Side-chain requirements for a nanobody against a DUF3805 protein

An acidic protein with exposed aliphatic and aromatic groups poses a mixed chemical problem: a binder must cover nonpolar surface without leaving nearby polar groups unpaired. The target here was a DUF3805 domain-containing protein from a Clostridiaceae bacterium, possibly a single domain of it, and the site spanned helices, strands and loops. Nothing was measured in the laboratory; every structure and outcome is a computed prediction.

Target sequence: MVTFFSPDDEGFRSNVNILVDGGIGEHFTLDEYADLAIEELSSFIENFEQIDFDEFETDNWKGYYIIYTGTYSEYELAWAQVFFMENDNVYIITFASTIDKYEVYISDAEFIAENLVLE

Starting nanobody: QVQLVESGGGLVQAGGSLRLSCAASGRIVLVNAMGWFRQAPGKEREFVAAIDWSDGSTYYADSVKGRFTISRDNAKNTVYLQMNSLKPEDTAVYYCAAALVLFPYVPDPGSYGYWGQGTQVTVSS

Co-folded model of the target and the binder:
């Protein structure tokens, strides 16, 4: 997992991480993976609210994004995730921030996601 | 339904070794790490070690560095903790846990969405 943190060190730091979940395509479609992931998110996140979910495409990959909010500790957070499948692997890029910092850093997260190149 | 099952705990003399195993039943989605926490009587649960699920990077508490080694078997969805040079201070219930991608702070127990029931490790002097 690769994680990038914002320079802001006040309370919760905005961050982007990149994860690869290997071998998923042997058992699930990307749609099935997304359904399971949303179910897990809704059960684990306090005050979970799904804001948006749709297809997402870059020059390099095509998949889905989800935007949701909830409570972590004393923070009200927003998450934006994109995920796609390539060669039976699911690639997940997760942006997290406090709601008030979302608009400050979301463009950096989008740039990272759009420029992810697979070998 | 995913369950984490620990094994390998027991009683050992100081300076001895134990190997803990944690097997996950079923497929876990959104997992970025698996690892171990421990809790001694009357103390808070503390981070021990974790392994990144995608790239295999390892993380250790300072108190166990050089003595404990975490590893995984991808084919079996199993994580191992090799504990060498054990001390009485290592006596605790050891819990296996799996961290979700939502929370990137691997040492924070709040980052972990799945927990095992724990296995007792007792190190006699």
């Amino acid at each position: 997992m690769v994680t990038f943190f914002s320079p802001d060190d006040e309370g919760f730091r905005s961050n982007v991480n990149i994860l690869v979940d290997g071998g998923i395509g042997e058992h699930f479609t990307l749609d099935e993976y997304a359904d399971l992931a949303i179910e897990e998110l809704s059960s684990f996140i306090e005050n979970f609210e799904q804001i948006d979910f749709d297809e997402f495409e870059t020059d390099n990959w095509k998949g889905y994004y989800i935007i949701y909010t909830g409570t972590y500790s004393e923070y009200e957070l927003a998450w934006a995730q994109v995920f796609f499948m390539e060669n039976d692997n699911v690639y997940i890029i997760t942006f997290a921030s406090t709601i008030d910092k979302y608009e400050v850093y979301i463009s950096d997260a989008e740039f990272i996601a759009e420029n992810l190149v697979l070998e | 339904q995913v369950q984490l099952v620990e094994s390998g705990g027991g009683l050992v003399q100081a300076g001895g070794s134990l190997r803990l195993s944690c097997a996950a039943s079923g497929r876990i989605v959104l997992v970025n790490a698996m690892g171990w926490f421990r809790q001694a009587p009357g103390k808070e649960r503390e981070f021990v070690a974790a392994i990144d699920w995608s790239d295999g990077s390892t993380y250790y508490a300072d108190s166990v560095k050089g003595r404990f080694t975490i590893s995984r078997d991808n084919a079996k969805n199993t994580v191992y903790l090799q504990m060498n040079s054990l001390k009485p201070e290592d006596t605790a219930v050891y819990y296996c846990a799996a961290a979700l991608v939502l929370f990137p702070y691997v040492p924070d127990p709040g980052s972990y969405g799945y927990w095992g029931q724990g296995t007792q490790v007792t190190v006699s002097s």

Residues are numbered sequentially along each chain, not by an antibody scheme. All substitutions were in the nanobody, and each variant was made from and compared with the template, the best design up to that point. Substitutions came in pairs, so their individual effects could only be inferred.

1. L100R and L102V altered CDR3, where L100 lay against target F44, and L102 touched target L41, I45, Y68 and W79 and made a backbone hydrogen bond to W79. Predicted binding was weaker. No reliable pose emerged, but a charge beside F44 or a shorter side chain in the hydrophobic cluster could have been responsible.

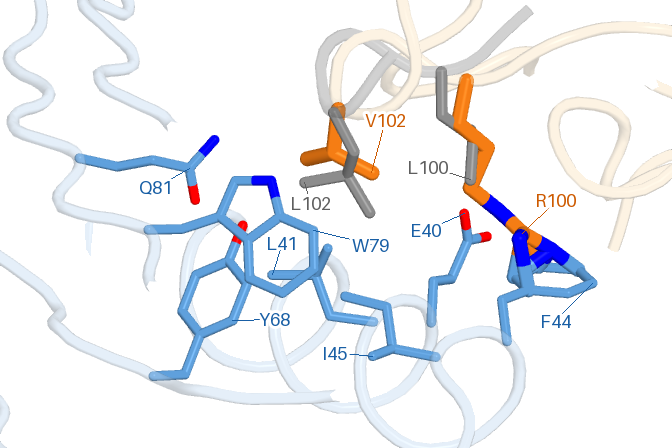
L102V and L100R near target F44, I45 and W79, with old side chains gray, new ones orange and target residues blue. These views use one predicted model apiece and draw its polar contacts as dashes; the discussion ignores those that don't recur across predictions.

2. R27P was paired with L102Q. In CDR1, R27 formed a salt bridge with target D21, hydrogen-bonded to the G22 backbone and touched I24 and F28; L102 occupied the cluster around target W79. The calculation disfavored the pair and left its placement uncertain. Proline cannot form that salt bridge, and glutamine may have been too polar for the cluster.

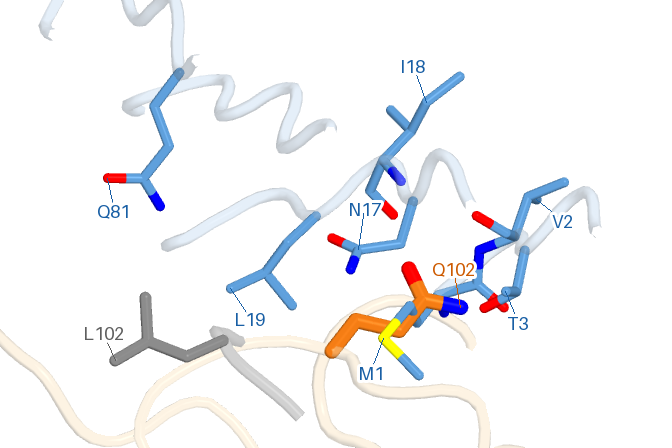
L102Q, overlaid on the template's pose, with target N17, L19 and Q81.

3. L30S and F103V shrank two hydrophobic residues. L30 contacted target A37, L41 and I92, with a backbone hydrogen bond to Y33, while F103 rested on target Y72 and W79. Computed binding went down, with no dependable pose. Lost nonpolar contact was a plausible cause, though it could not be assigned to either position.

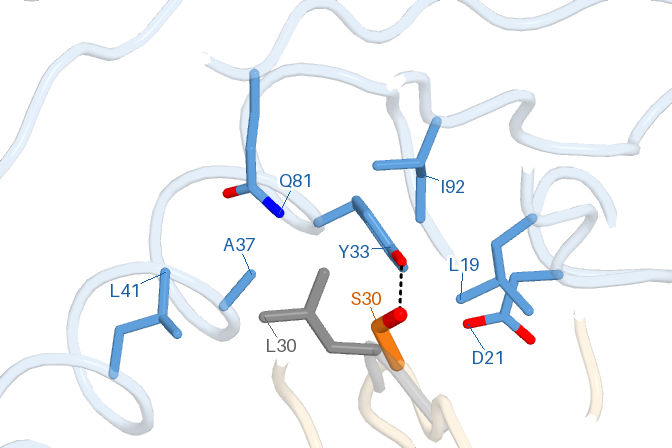
L30S among target Y33, A37, L41 and I92.

4. V101I accompanied L102K. V101 touched target L19 and bonded through its backbone to N17, while L102 lay against target L41, I45, Y68 and W79. The pair was expected to hurt. Its pose was unresolved, but burying a charged lysine among those residues would probably be costly.

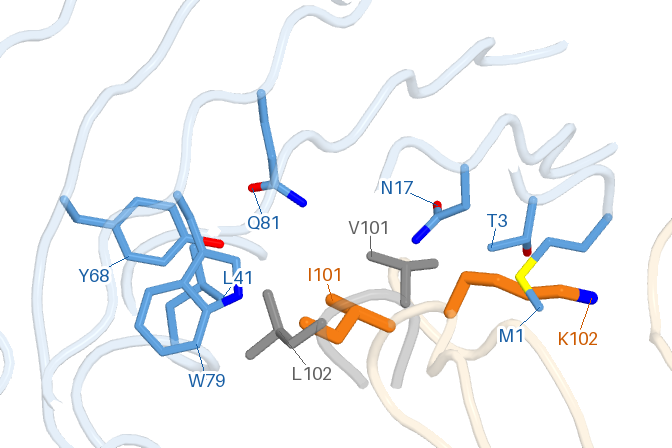
L102K and V101I, overlaid on the template's pose, with target N17, L41, Y68 and W79.

5. V29I and D52R replaced a CDR1 valine lying on target Y33, L36 and E40 and a CDR2 aspartate that touched target M1 and bonded to its backbone. These substitutions were expected to reduce affinity. The complex could not be modelled with confidence; crowding against the helix or loss of the M1 bond may have contributed.

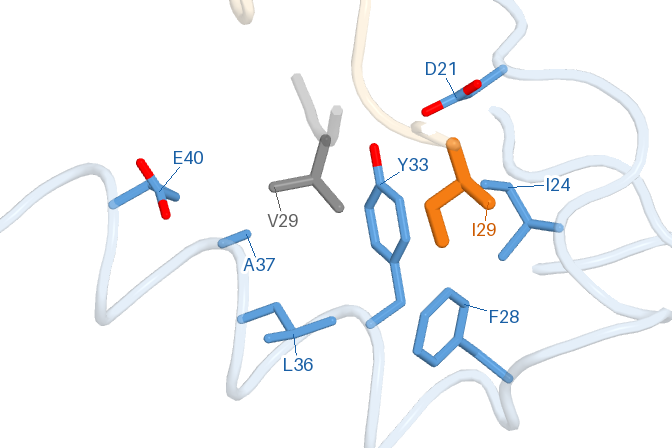
V29I, overlaid on the template's pose, with target Y33, L36, A37 and E40.

6. V101N and G113V changed the valine beside target N17 and L19 and a glycine that only grazed target F44. Predicted binding was stronger, and this variant became the template. N101 kept the earlier contacts and added hydrogen bonds to target N17 and T94, while V113 settled against F44. Pairing polar strand residues and covering an aromatic ring apparently outweighed the loss of contact between L100 and target F44 and between L102 and target Y68.

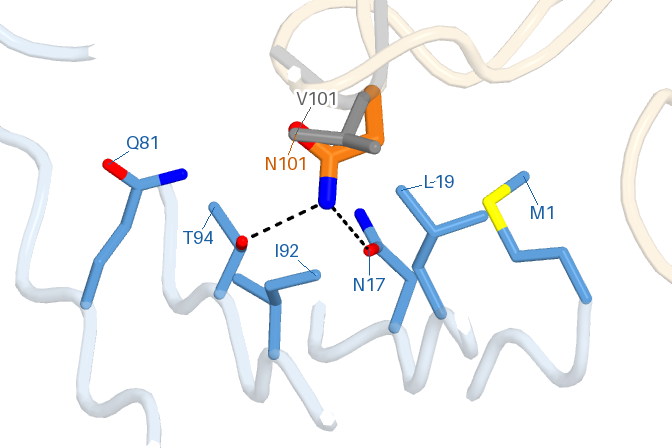
V101N with target N17, L19 and T94.

7. N101L and V113F replaced the asparagine bonded to target N17 and T94 and the valine on target F44. Computed binding fell sharply, and no trustworthy pose remained. Leucine cannot make side-chain hydrogen bonds, and phenylalanine may have been too bulky beside F44.

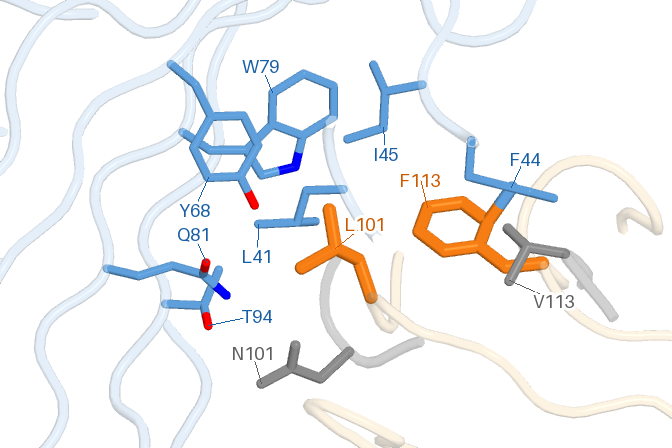
N101L and V113F with target F44, W79, Q81 and T94.

8. N101S and D108L changed the same asparagine and a CDR3 aspartate hydrogen-bonded to target Y72. The calculation strongly disfavored this variant. Its geometry was uncertain, but serine was perhaps too short to bridge target N17 and T94, and leucine could not accept the tyrosine's hydrogen bond.

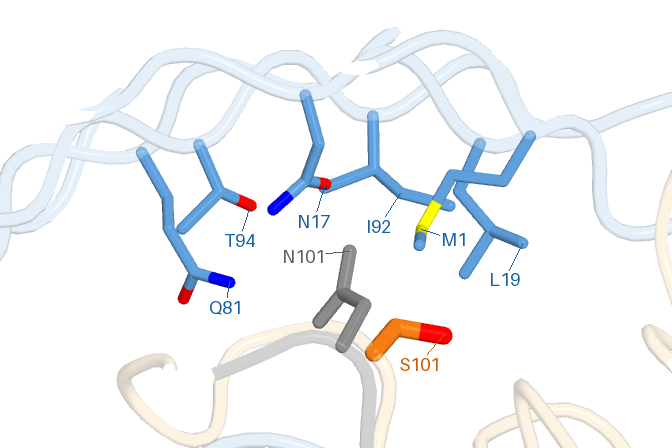
N101S, overlaid on the template's pose, with target N17, L19 and T94.

9. R27N was combined with D52V. In this template, R27 touched only target F28, and D52 bonded to the target M1 backbone. Predicted binding was much weaker, without a credible pose. Asparagine may have covered F28 poorly, and valine lacked the hydrogen-bonding group, although such modest contacts did not readily explain so large a drop.

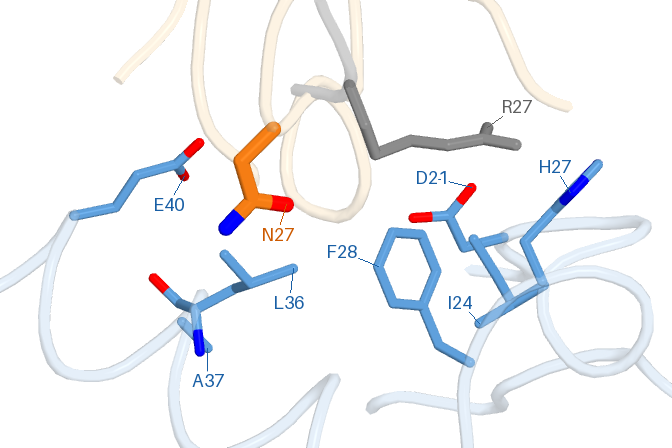
R27N, overlaid on the template's pose, with target D21, H27 and F28.

10. S54T and F103G altered a CDR2 serine bonded to the target M1 backbone and the phenylalanine on target Y72 and W79. The pair was expected to enhance affinity and was carried forward. T54 touched target V20 and bonded to its backbone. G103 merely brushed target N17, and N101 lost its backbone bond to that residue, but L102 reached target Y72. Glycine may have let the loop resettle; the ring at 103 was evidently dispensable in this setting.

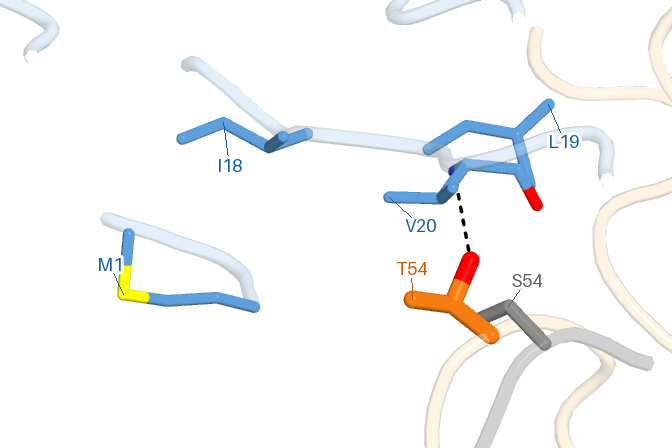
S54T with target M1, L19 and V20.

11. L100I and L102Y replaced one leucine that again touched target F44 and another lying on target I45, Y72 and W79. Computed binding went down steeply, with no reliable placement. Tyrosine may have overfilled the cluster. Together with the valine, glutamine and lysine variants, this suggested a need for leucine's size and nonpolar character at 102, though none isolated that position.

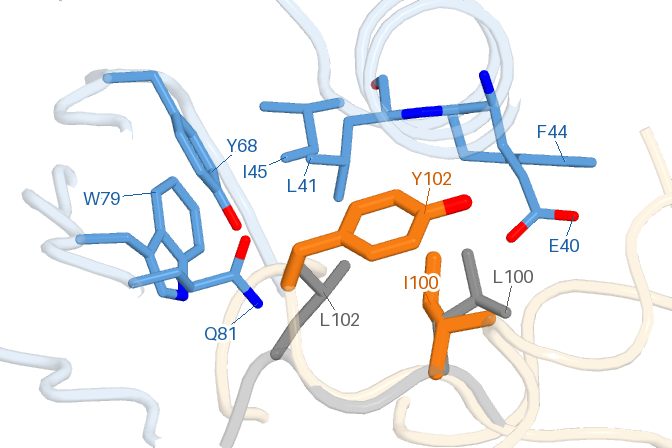
L102Y and L100I, overlaid on the template's pose, with target F44, I45, Y68 and W79.

12. L30F and S111G changed the leucine on target A37, L41 and I92 and a CDR3 serine that scarcely reached target Y72. The variant was expected to hurt. G111 remained marginal, while F30 added target Q81 and moved its backbone bond from target Y33 to D21. V29 lost contacts with target A37 and E40, and Y114 its packing on E40, suggesting that the larger ring displaced the nanobody from the helix.

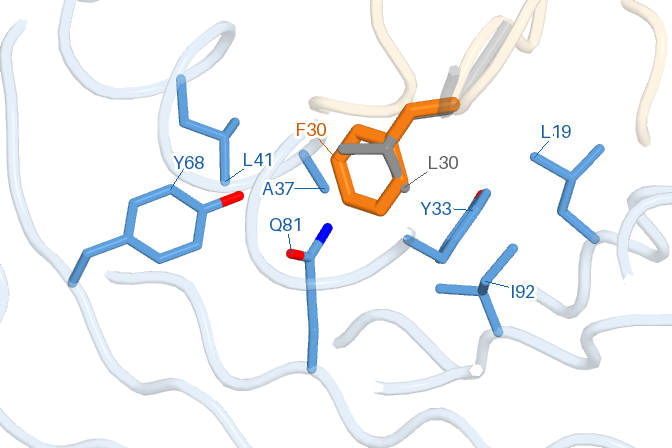
L30F among target Y33, A37, L41, Q81 and I92.

13. L100Y and Y114V replaced two residues touching target F44, of which Y114 also lay against target E40 and hydrogen-bonded to it. This combination was expected to reduce affinity greatly. No pose was convincing, but valine could supply neither the hydroxyl nor the ring, and tyrosine at 100 apparently did not compensate.

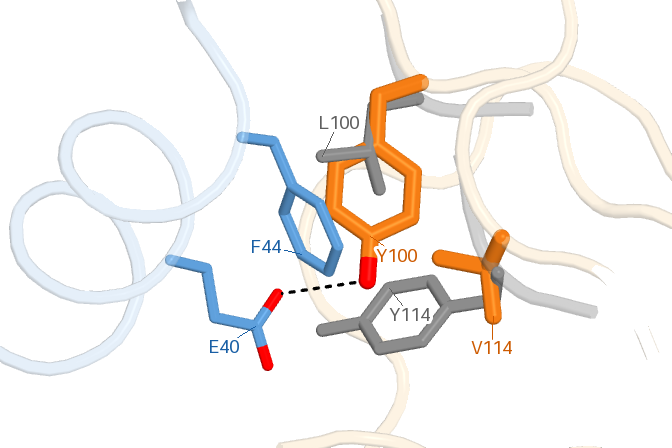
L100Y and Y114V with target E40 and F44.

14. L30F was paired with V31T, changing the leucine on target A37, L41 and I92 and a valine that hardly touched target L19. Predicted binding was weaker. T31 stayed peripheral, F30 added packing on target Y33 and Q81 but lost the backbone bond to Y33, and T54 lost its packing on target V20. Both F30 variants thus gave up the Y33 bond, which suggested that leucine fitted better despite touching less.

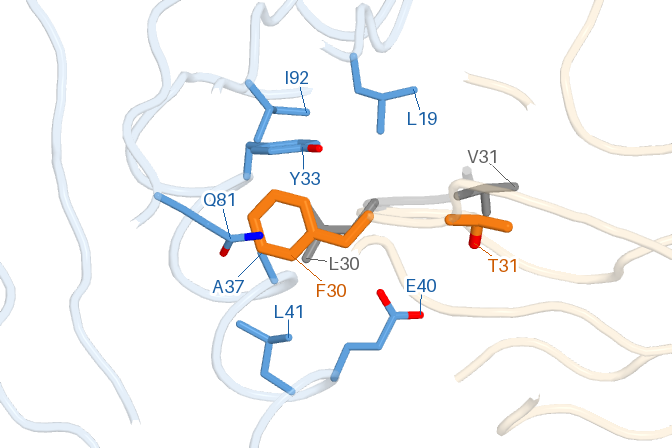
L30F and V31T with target L19, Y33, L41 and I92.

15. R27Y and P104T replaced the arginine on target F28 and a CDR3 proline on target F4 and N15. Computed binding rose markedly, and both substitutions were kept. Y27 lay against target H27 and F28 and hydrogen-bonded to H27, while T104 touched target Y72. G103 gained a backbone bond to target N15, and N32 and T54 reached target L19. Contacts from V29, T54 and L102 to target E40, V20 and Y72, respectively, were lost. Aromatic packing at 27 and a more pliable loop without proline could each have helped.

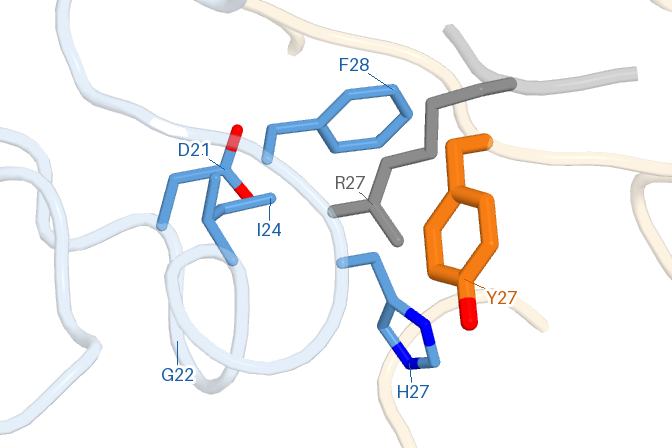
R27Y with target D21, H27 and F28.

This variant was the best overall, carrying R27Y, S54T, V101N, F103G, P104T and G113V. Its interface was modelled with confidence, and its predicted binding was much stronger than that of the starting nanobody.

Final nanobody: QVQLVESGGGLVQAGGSLRLSCAASGYIVLVNAMGWFRQAPGKEREFVAAIDWTDGSTYYADSVKGRFTISRDNAKNTVYLQMNSLKPEDTAVYYCAAALNLGTYVPDPGSYVYWGQGTQVTVSS

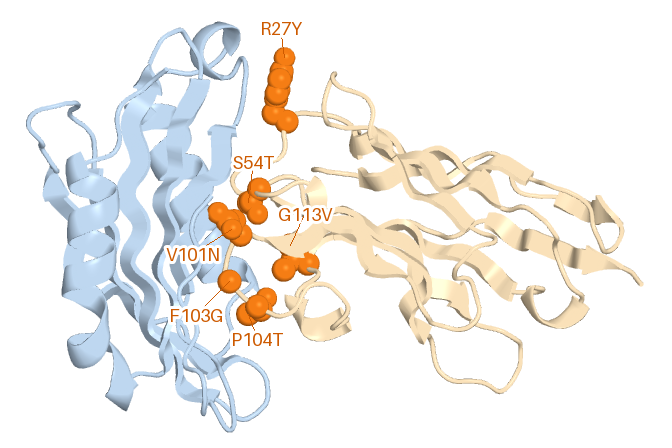
The final complex, with the target pale blue, the nanobody pale orange and side chains that differ from the start as orange spheres.

The predictions favored medium-sized aliphatic side chains on the target's hydrophobic patches: L102 against target I45, Y68 and W79, L30 against target L41 and I92, V29 along the helix at target Y33, L36 and A37, and V113 on target F44. They favored polar partners nearby, with N101 bonded to target N17 and T94 and D108 to target Y72. Tyrosines suited sites offering both packing and a hydrogen bond, Y27 at target H27 and F28 and Y114 at target E40 and F44. Small residues at 54, 103 and 104 accompanied predicted gains, and the starting salt bridge to target D21 was not required.

Subject to the pairing of substitutions, the calculations argued against charged, polar, shorter or aromatic replacements for L102, against serine or phenylalanine at 30, and against giving up the hydrogen-bonding groups of N101, D108 and Y114.